How can a small binder grip a helical surface where oily methionines lie among charged, mostly acidic side chains? Covering the methionines can pay, but burying a charge without a partner is costly. That is the problem posed by this site on the viral A-type inclusion protein from Aureispira.

Target sequence: MKYLFLCLAFIGLLTVACEEKAAEEDKTQVEDTADFKLSSQAEDLYQIVGEKHDTAMLLMKNIEQAKSALRLKMEGLETGAEKDAILDLLMALKKADDGMMNWMREFKSTELNDEEYKAMSEQEIMAYLKKEEQKIEQVHIDMLTSIENGKKFLEK

Starting minibinder: DEELAEKFIRRLERRPGLADDAEELRRLVRRGDDDDFFEELDILQRLKQRVRDDDDDLDEEERQKLKRAIRFLFRFFFRRFFEAQARRDDDDD

In silico complex, binder last:
């Protein structure tokens, strides 16, 4: 009795949902073929942004080496100027790591955020990508700076 | 997002010159060990180099798809590594 009426409601809902889902599935299937394409100009800038990200990512080995060496040097130190300097260096390295992670979380990729790109004009896309290029460039600089400062400290 | 990572790995695997490294990346995705991160980076850099330099096929659209797949995997492995490091830093303090 109760289940018979629920079955009819599910069948009716599924019929409407099937028609709606079929249309949505068609749009979703188009997504898998990377149907959204940037203009040639936007694609070039998108690749520049991606290359800067990939280059900065390779510095993660240097970040972790610097952190490890600084932590080892800090072992056994009492509160004082040398320990404070190491803590500042470690904080800068952590801030660079956090900057990379935050950039990755916020960056709109064509693979995951295609609807946001489709909603933007060409001018908006170019402005967005130029701003993100500046952001990832700054992340890269912060990584290099924190690594260099850590290395200089450790060499003394 | 492990399912997306495996999807992009399959895209790489379809290319014979990339297949061995793609299979190793799949193993590393499933293993889920952040100690593998620098091995993962080395594999990804090698794949990126091959996509850039190796081009018996002049299909630029497919090259861009492969570059995007590699870039997604850089981010996937870094996220996993970062989250594990954040956990360790909290434990040490």
């Amino acid at each position: 009795m109760k289940y018979l009426f629920l079955c009819l409601a599910f069948i009716g809902l599924l019929t409407v949902a099937c028609e709606e889902k079929a249309a949505e599935e068609d749009k979703t299937q188009v997504e898998d073929t990377a149907d959204f394409k940037l203009s040639s100009q936007a694609e070039d800038l998108y690749q520049i942004v991606g290359e800067k990200h990939d280059t900065a990512m390779l510095l993660m080995k240097n970040i972790e080496q610097a952190k490890s060496a600084l932590r080892l040097k800090m072992e056994g130190l009492e509160t004082g100027a040398e320990k404070d300097a190491i803590l500042d260096l470690l904080m800068a390295l952590k801030k660079a790591d956090d900057g990379m992670m935050n950039w990755m979380r916020e960056f709109k990729s064509t693979e995951l955020n295609d609807e946001e790109y489709k909603a933007m004009s060409e001018q908006e896309i170019m402005a967005y990508l130029k701003k993100e290029e500046q952001k990832i460039e700054q992340v890269h600089i912060d990584m290099l700076t924190s690594i260099e400062n850590g290395k200089k400290f450790l060499e003394k | 997002d492990e399912e997306l990572a495996e999807k992009f790995i399959r895209r790489l695997e379809r290319r014979p010159g990339l297949a061995d490294d793609a299979e190793e990346l799949r193993r590393l995705v499933r293993r889920g060990d952040d100690d593998d991160f620098f091995e993962e980076l080395d594999i990804l850099q090698r794949l990126k180099q091959r996509v850039r330099d190796d081009d018996d096929d002049l299909d630029e659209e497919e090259r861009q798809k492969l570059k995007r797949a590699i870039r997604f995997l850089f981010r996937f492995f870094f996220r996993r590594f970062f989250e594990a490091q954040a956990r360790r830093d909290d434990d040490d303090d």

All structures here, and every gain, loss or tie, are computed rather than measured. Each round edits the parent sequence, the best binder so far, and only an improvement replaces it.

## Round 1

What follows from K7->Q with R75->L? Binder K7 grazes target D32, while binder R75 lies against target M104 and hydrogen-bonds to its backbone.

The modelled interface deteriorates, and no reliable pose emerges. Losing the arginine's contacts may matter, but the two edits cannot be separated.

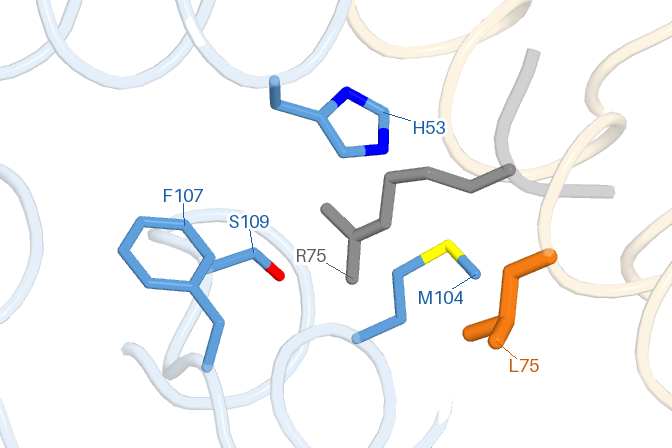
R75->L near target H53, M104 and F107, with the old side chain gray, the new one orange and target residues blue. Throughout, dashed lines are the polar contacts of just the one model drawn; the description keeps to bonds found in a majority of the models.

## Round 2

Binder F81, on helix 4, rests against target E64. What does F81->G do?

The modelled interface deteriorates. Glycine makes no lasting contact, and binder F8 and F78 lose touch with target E111 and M100, respectively. Removing the ring probably costs packing, and glycine may loosen the helix.

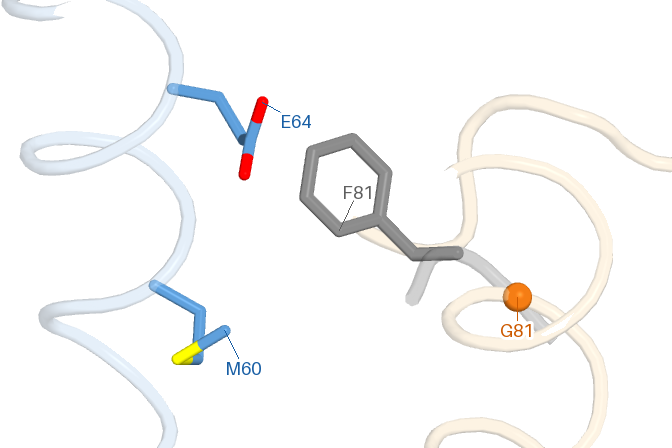
F81->G beside target M60 and E64.

## Round 3

How does K7->R fare, given that this helix 1 lysine only brushes target D32?

The modelled interface is essentially unchanged. Arginine finds no steady partner, so exchanging one positive side chain for another seems unimportant here.

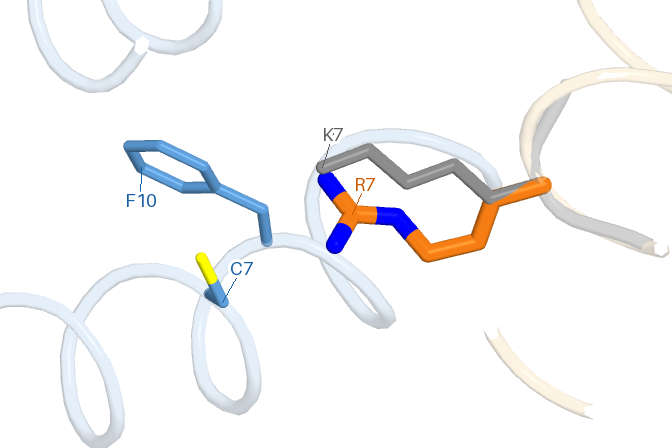
K7->R near target C7 and F10, with the old binder overlaid on the new pose.

## Round 4

Binder R68 forms salt bridges with target E43 and E111. What is the effect of R68->Q?

The modelled interface deteriorates, leaving the pose uncertain. Neutral glutamine cannot form salt bridges, which suggests that this acidic pair favors a positive partner.

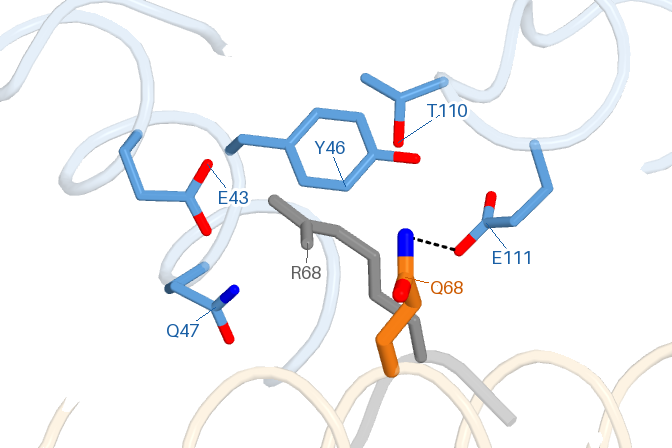
R68->Q among target E43, Y46, T110 and E111.

## Round 5

What about Q85->N, which shortens a binder side chain that has no steady target contact?

Little changes in the modelled interface. Asparagine just reaches target E64, apparently too lightly to matter.

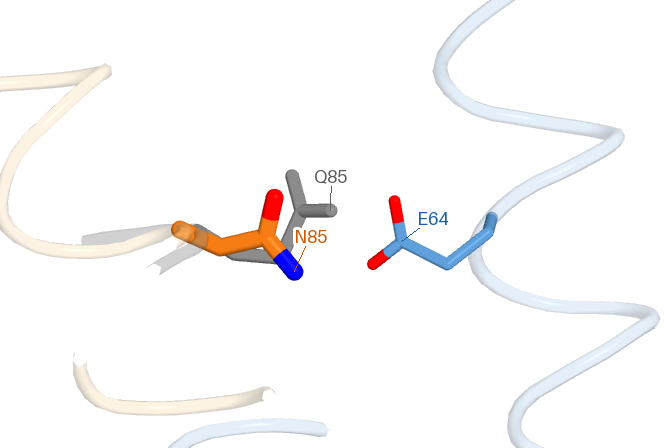
Q85->N near target E64.

## Round 6

Binder R68 bridges target E43 and E111, and binder F74 covers target D54 and M57. What happens with R68->M and F74->Y together?

The modelled interface deteriorates sharply, with no dependable pose. Methionine removes the charge, as glutamine did, and tyrosine's hydroxyl may fit poorly, but neither edit's share is known.

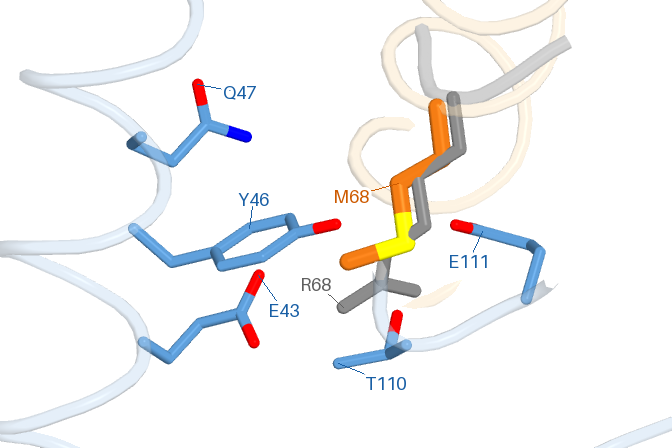
R68->M among target E43, Y46, T110 and E111.

## Round 7

Binder F82 lies across target D97, D98 and M101. What does F82->W bring?

The modelled interface holds about level. Tryptophan keeps only M101, and binder R71 loses its salt bridge to target E51. The larger ring seems to offer no net advantage.

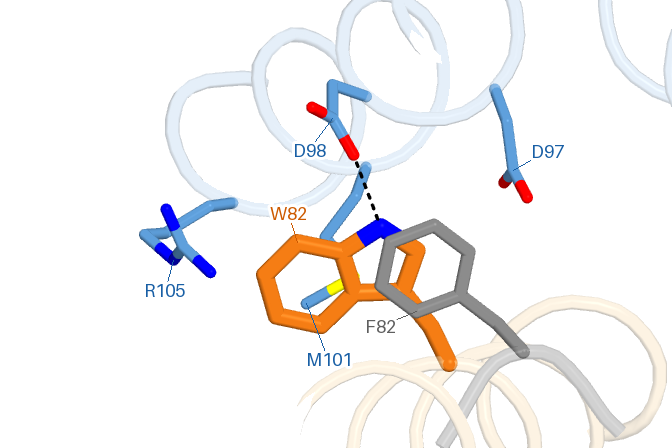
F82->W beside target D97, D98 and M101.

## Round 8

What comes of K48->Y with R71->Y? Both binder residues form salt bridges with target E51 and D54, and R71 also hydrogen-bonds to target Q47 and the G50 backbone.

The modelled interface deteriorates, and the binder's placement becomes unclear. Removing both positive partners of these acids at once may be responsible, though this says little about either position alone.

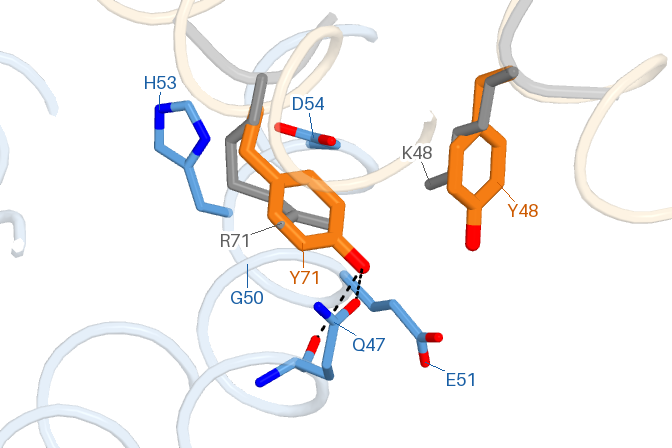
R71->Y and K48->Y near target Q47, G50, E51 and D54.

## Round 9

Binder Q64 skims target E43 and Q47. How does Q64->N play out?

The modelled interface improves, and N64 enters the parent sequence. It packs against both residues and hydrogen-bonds to E43, so the shorter amide seems better placed. Binder Q85 also gains a hydrogen bond to target E64, although binder E60 now sits near the like-charged target D44.

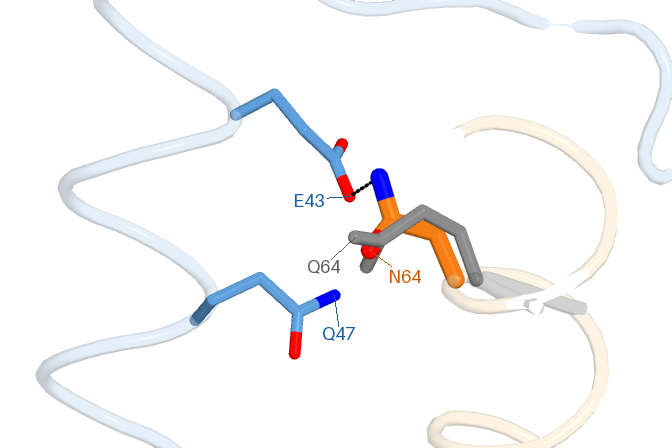
Q64->N beside target E43 and Q47.

## Round 10

What does R52->E do on helix 3, where the binder's arginine has no regular target partner?

The modelled interface stays much the same. Glutamate approaches the like-charged target E51, while binder K67 gains a salt bridge to that acid. The effects may cancel.

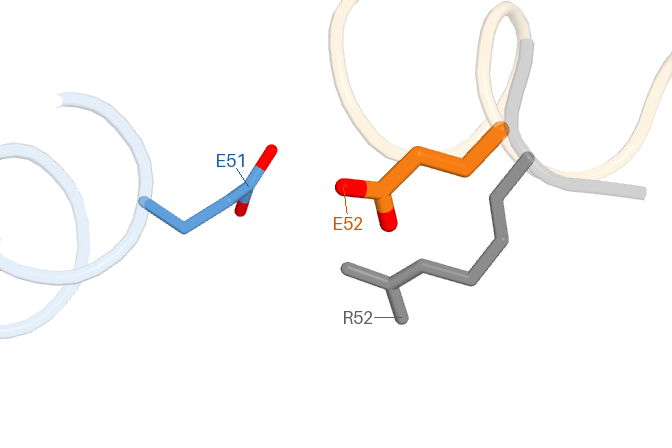
R52->E near target E51.

## Round 11

Binder R71 hydrogen-bonds to target Q47 and the G50 backbone and pairs with target D54. What results from R71->E?

The modelled interface deteriorates. Glutamate still touches G50, but loses the hydrogen bonds and puts negative charge beside D54, probably turning attraction into repulsion.

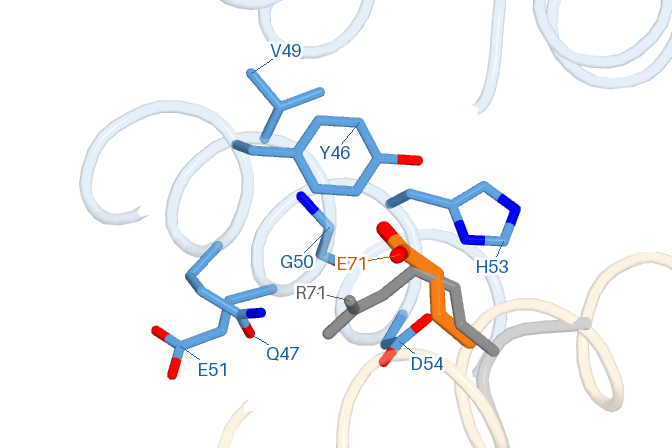
R71->E among target Q47, G50, E51 and D54.

## Round 12

Binder K7 now has no steady contact, and binder D89 grazes the target's R71 and K94. How do K7->Y and D89->Y fare together?

The modelled interface deteriorates. Y7 packs against target V30, Y89 only brushes the target's R71, and binder Q85 loses its hydrogen bond to target E64. These changes do not reveal which edit is responsible.

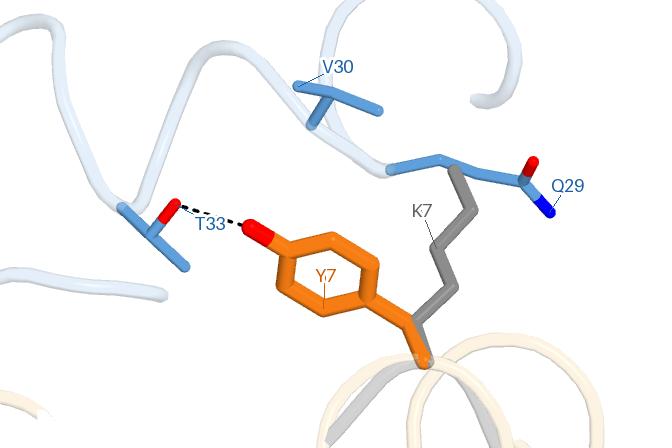
K7->Y near target Q29, V30 and T33, with the old binder overlaid on the new pose.

## Round 13

In the parent sequence, R75 lies against target M104 and F107. What follows from R75->V?

The modelled interface deteriorates. Valine keeps M104 but loses F107. It probably lacks the reach, and its branched shape suits a helix less well.

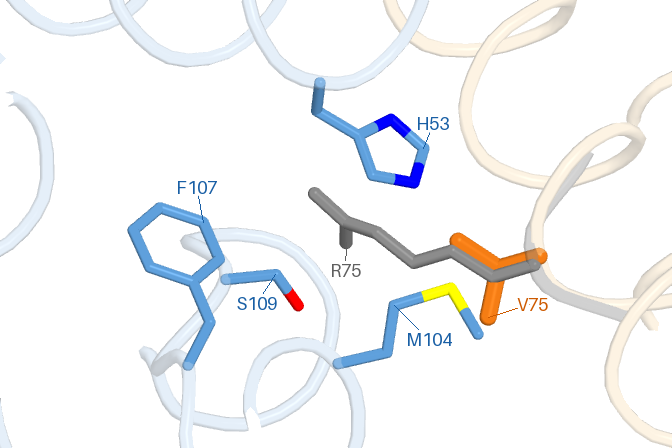
R75->V near target H53, M104 and F107.

## Round 14

Binder Q45, on helix 3, leans on target L58. What is the effect of Q45->D?

The modelled interface improves, so the parent sequence takes on D45. Aspartate still touches L58, and binder R79 comes near the like-charged target R105. The contacts do not explain the gain.

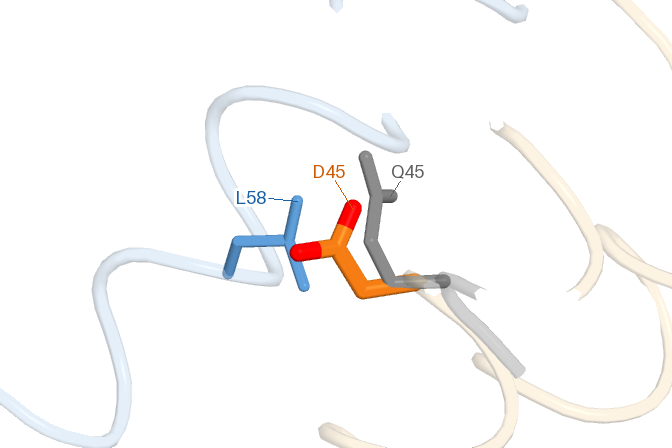
Q45->D beside target L58.

## Round 15

What happens when F82->Y adds a hydroxyl to the binder ring covering target D97, D98 and M101?

The modelled interface improves, and Y82 is carried forward. Tyrosine keeps the packing against D97 and M101 and hydrogen-bonds to D98, plausibly suiting this boundary between oily and acidic surface. Binder R14 also gains a salt bridge to target E31.

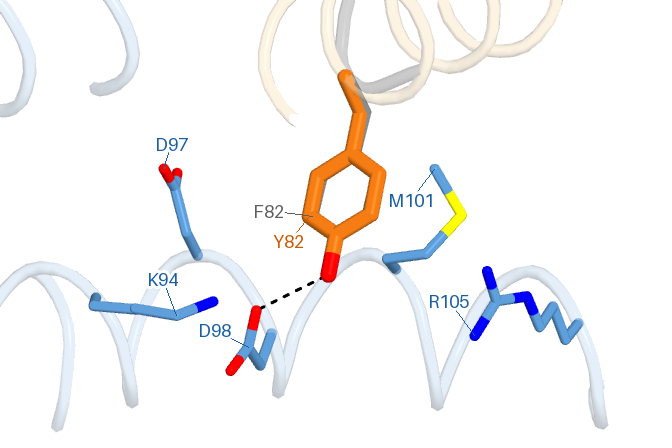
F82->Y near target D97, D98 and M101, with the old binder overlaid on the new pose.

## Round 16

Binder R71 contacts target Q47, G50 and D54, while binder F81 rests on target E64. What do R71->F and F81->W do together?

The modelled interface improves, and both edits are kept. F71 nestles against target Y46, G50, H53, W103 and F107, while W81 covers target M60 as well as E64. Broader packing appears to outweigh the lost polar contacts, including binder N64's bond to target E43, but neither edit can be credited alone.

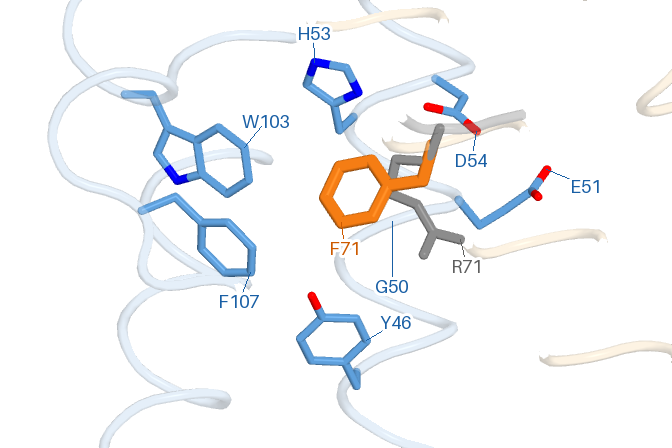
R71->F among target Y46, G50, H53, W103 and F107.

## What the target wants

The best design carries Q45->D, Q64->N, R71->F, F81->W and F82->Y. Its modelled interface is confidently placed and greatly improved over the start.

Final sequence: DEELAEKFIRRLERRPGLADDAEELRRLVRRGDDDDFFEELDILDRLKQRVRDDDDDLDEEERNKLKRAIFFLFRFFFRRWYEAQARRDDDDD

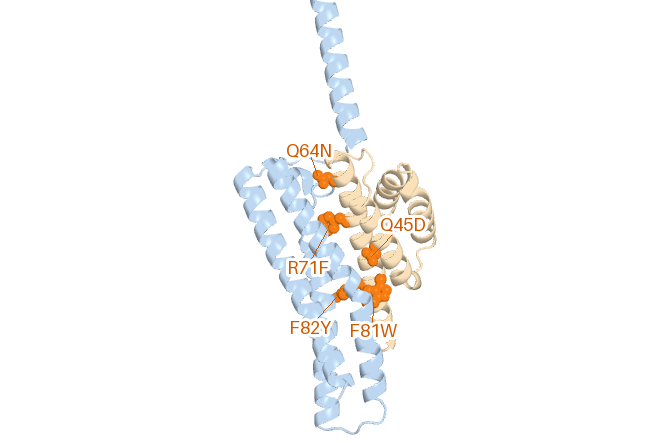
The final complex, with the target pale blue, the binder pale orange and the changed side chains as orange spheres.

The predictions favor an aromatic face on binder helix 4. F74 and F78 cover target M57, with F78 also reaching M60, M100, M101 and M104. F71 meets the aromatic cluster around target W103, and W81 joins helix 3's F37 and F38 over target M60. The support for F71 and W81 is joint, and F37, F38 and F78 were never varied.

Around this core, they favor arginine at binder 68 for target E43 and E111, a long side chain such as arginine at 75, asparagine at 64 and tyrosine at 82. Binder K48 keeps a salt bridge to target E51, and aspartate at 45 is preferred for unclear reasons.

The predictions argue against removing the charge at binder 68, placing an acid at 71, shortening 75 to valine or stripping the ring from 81.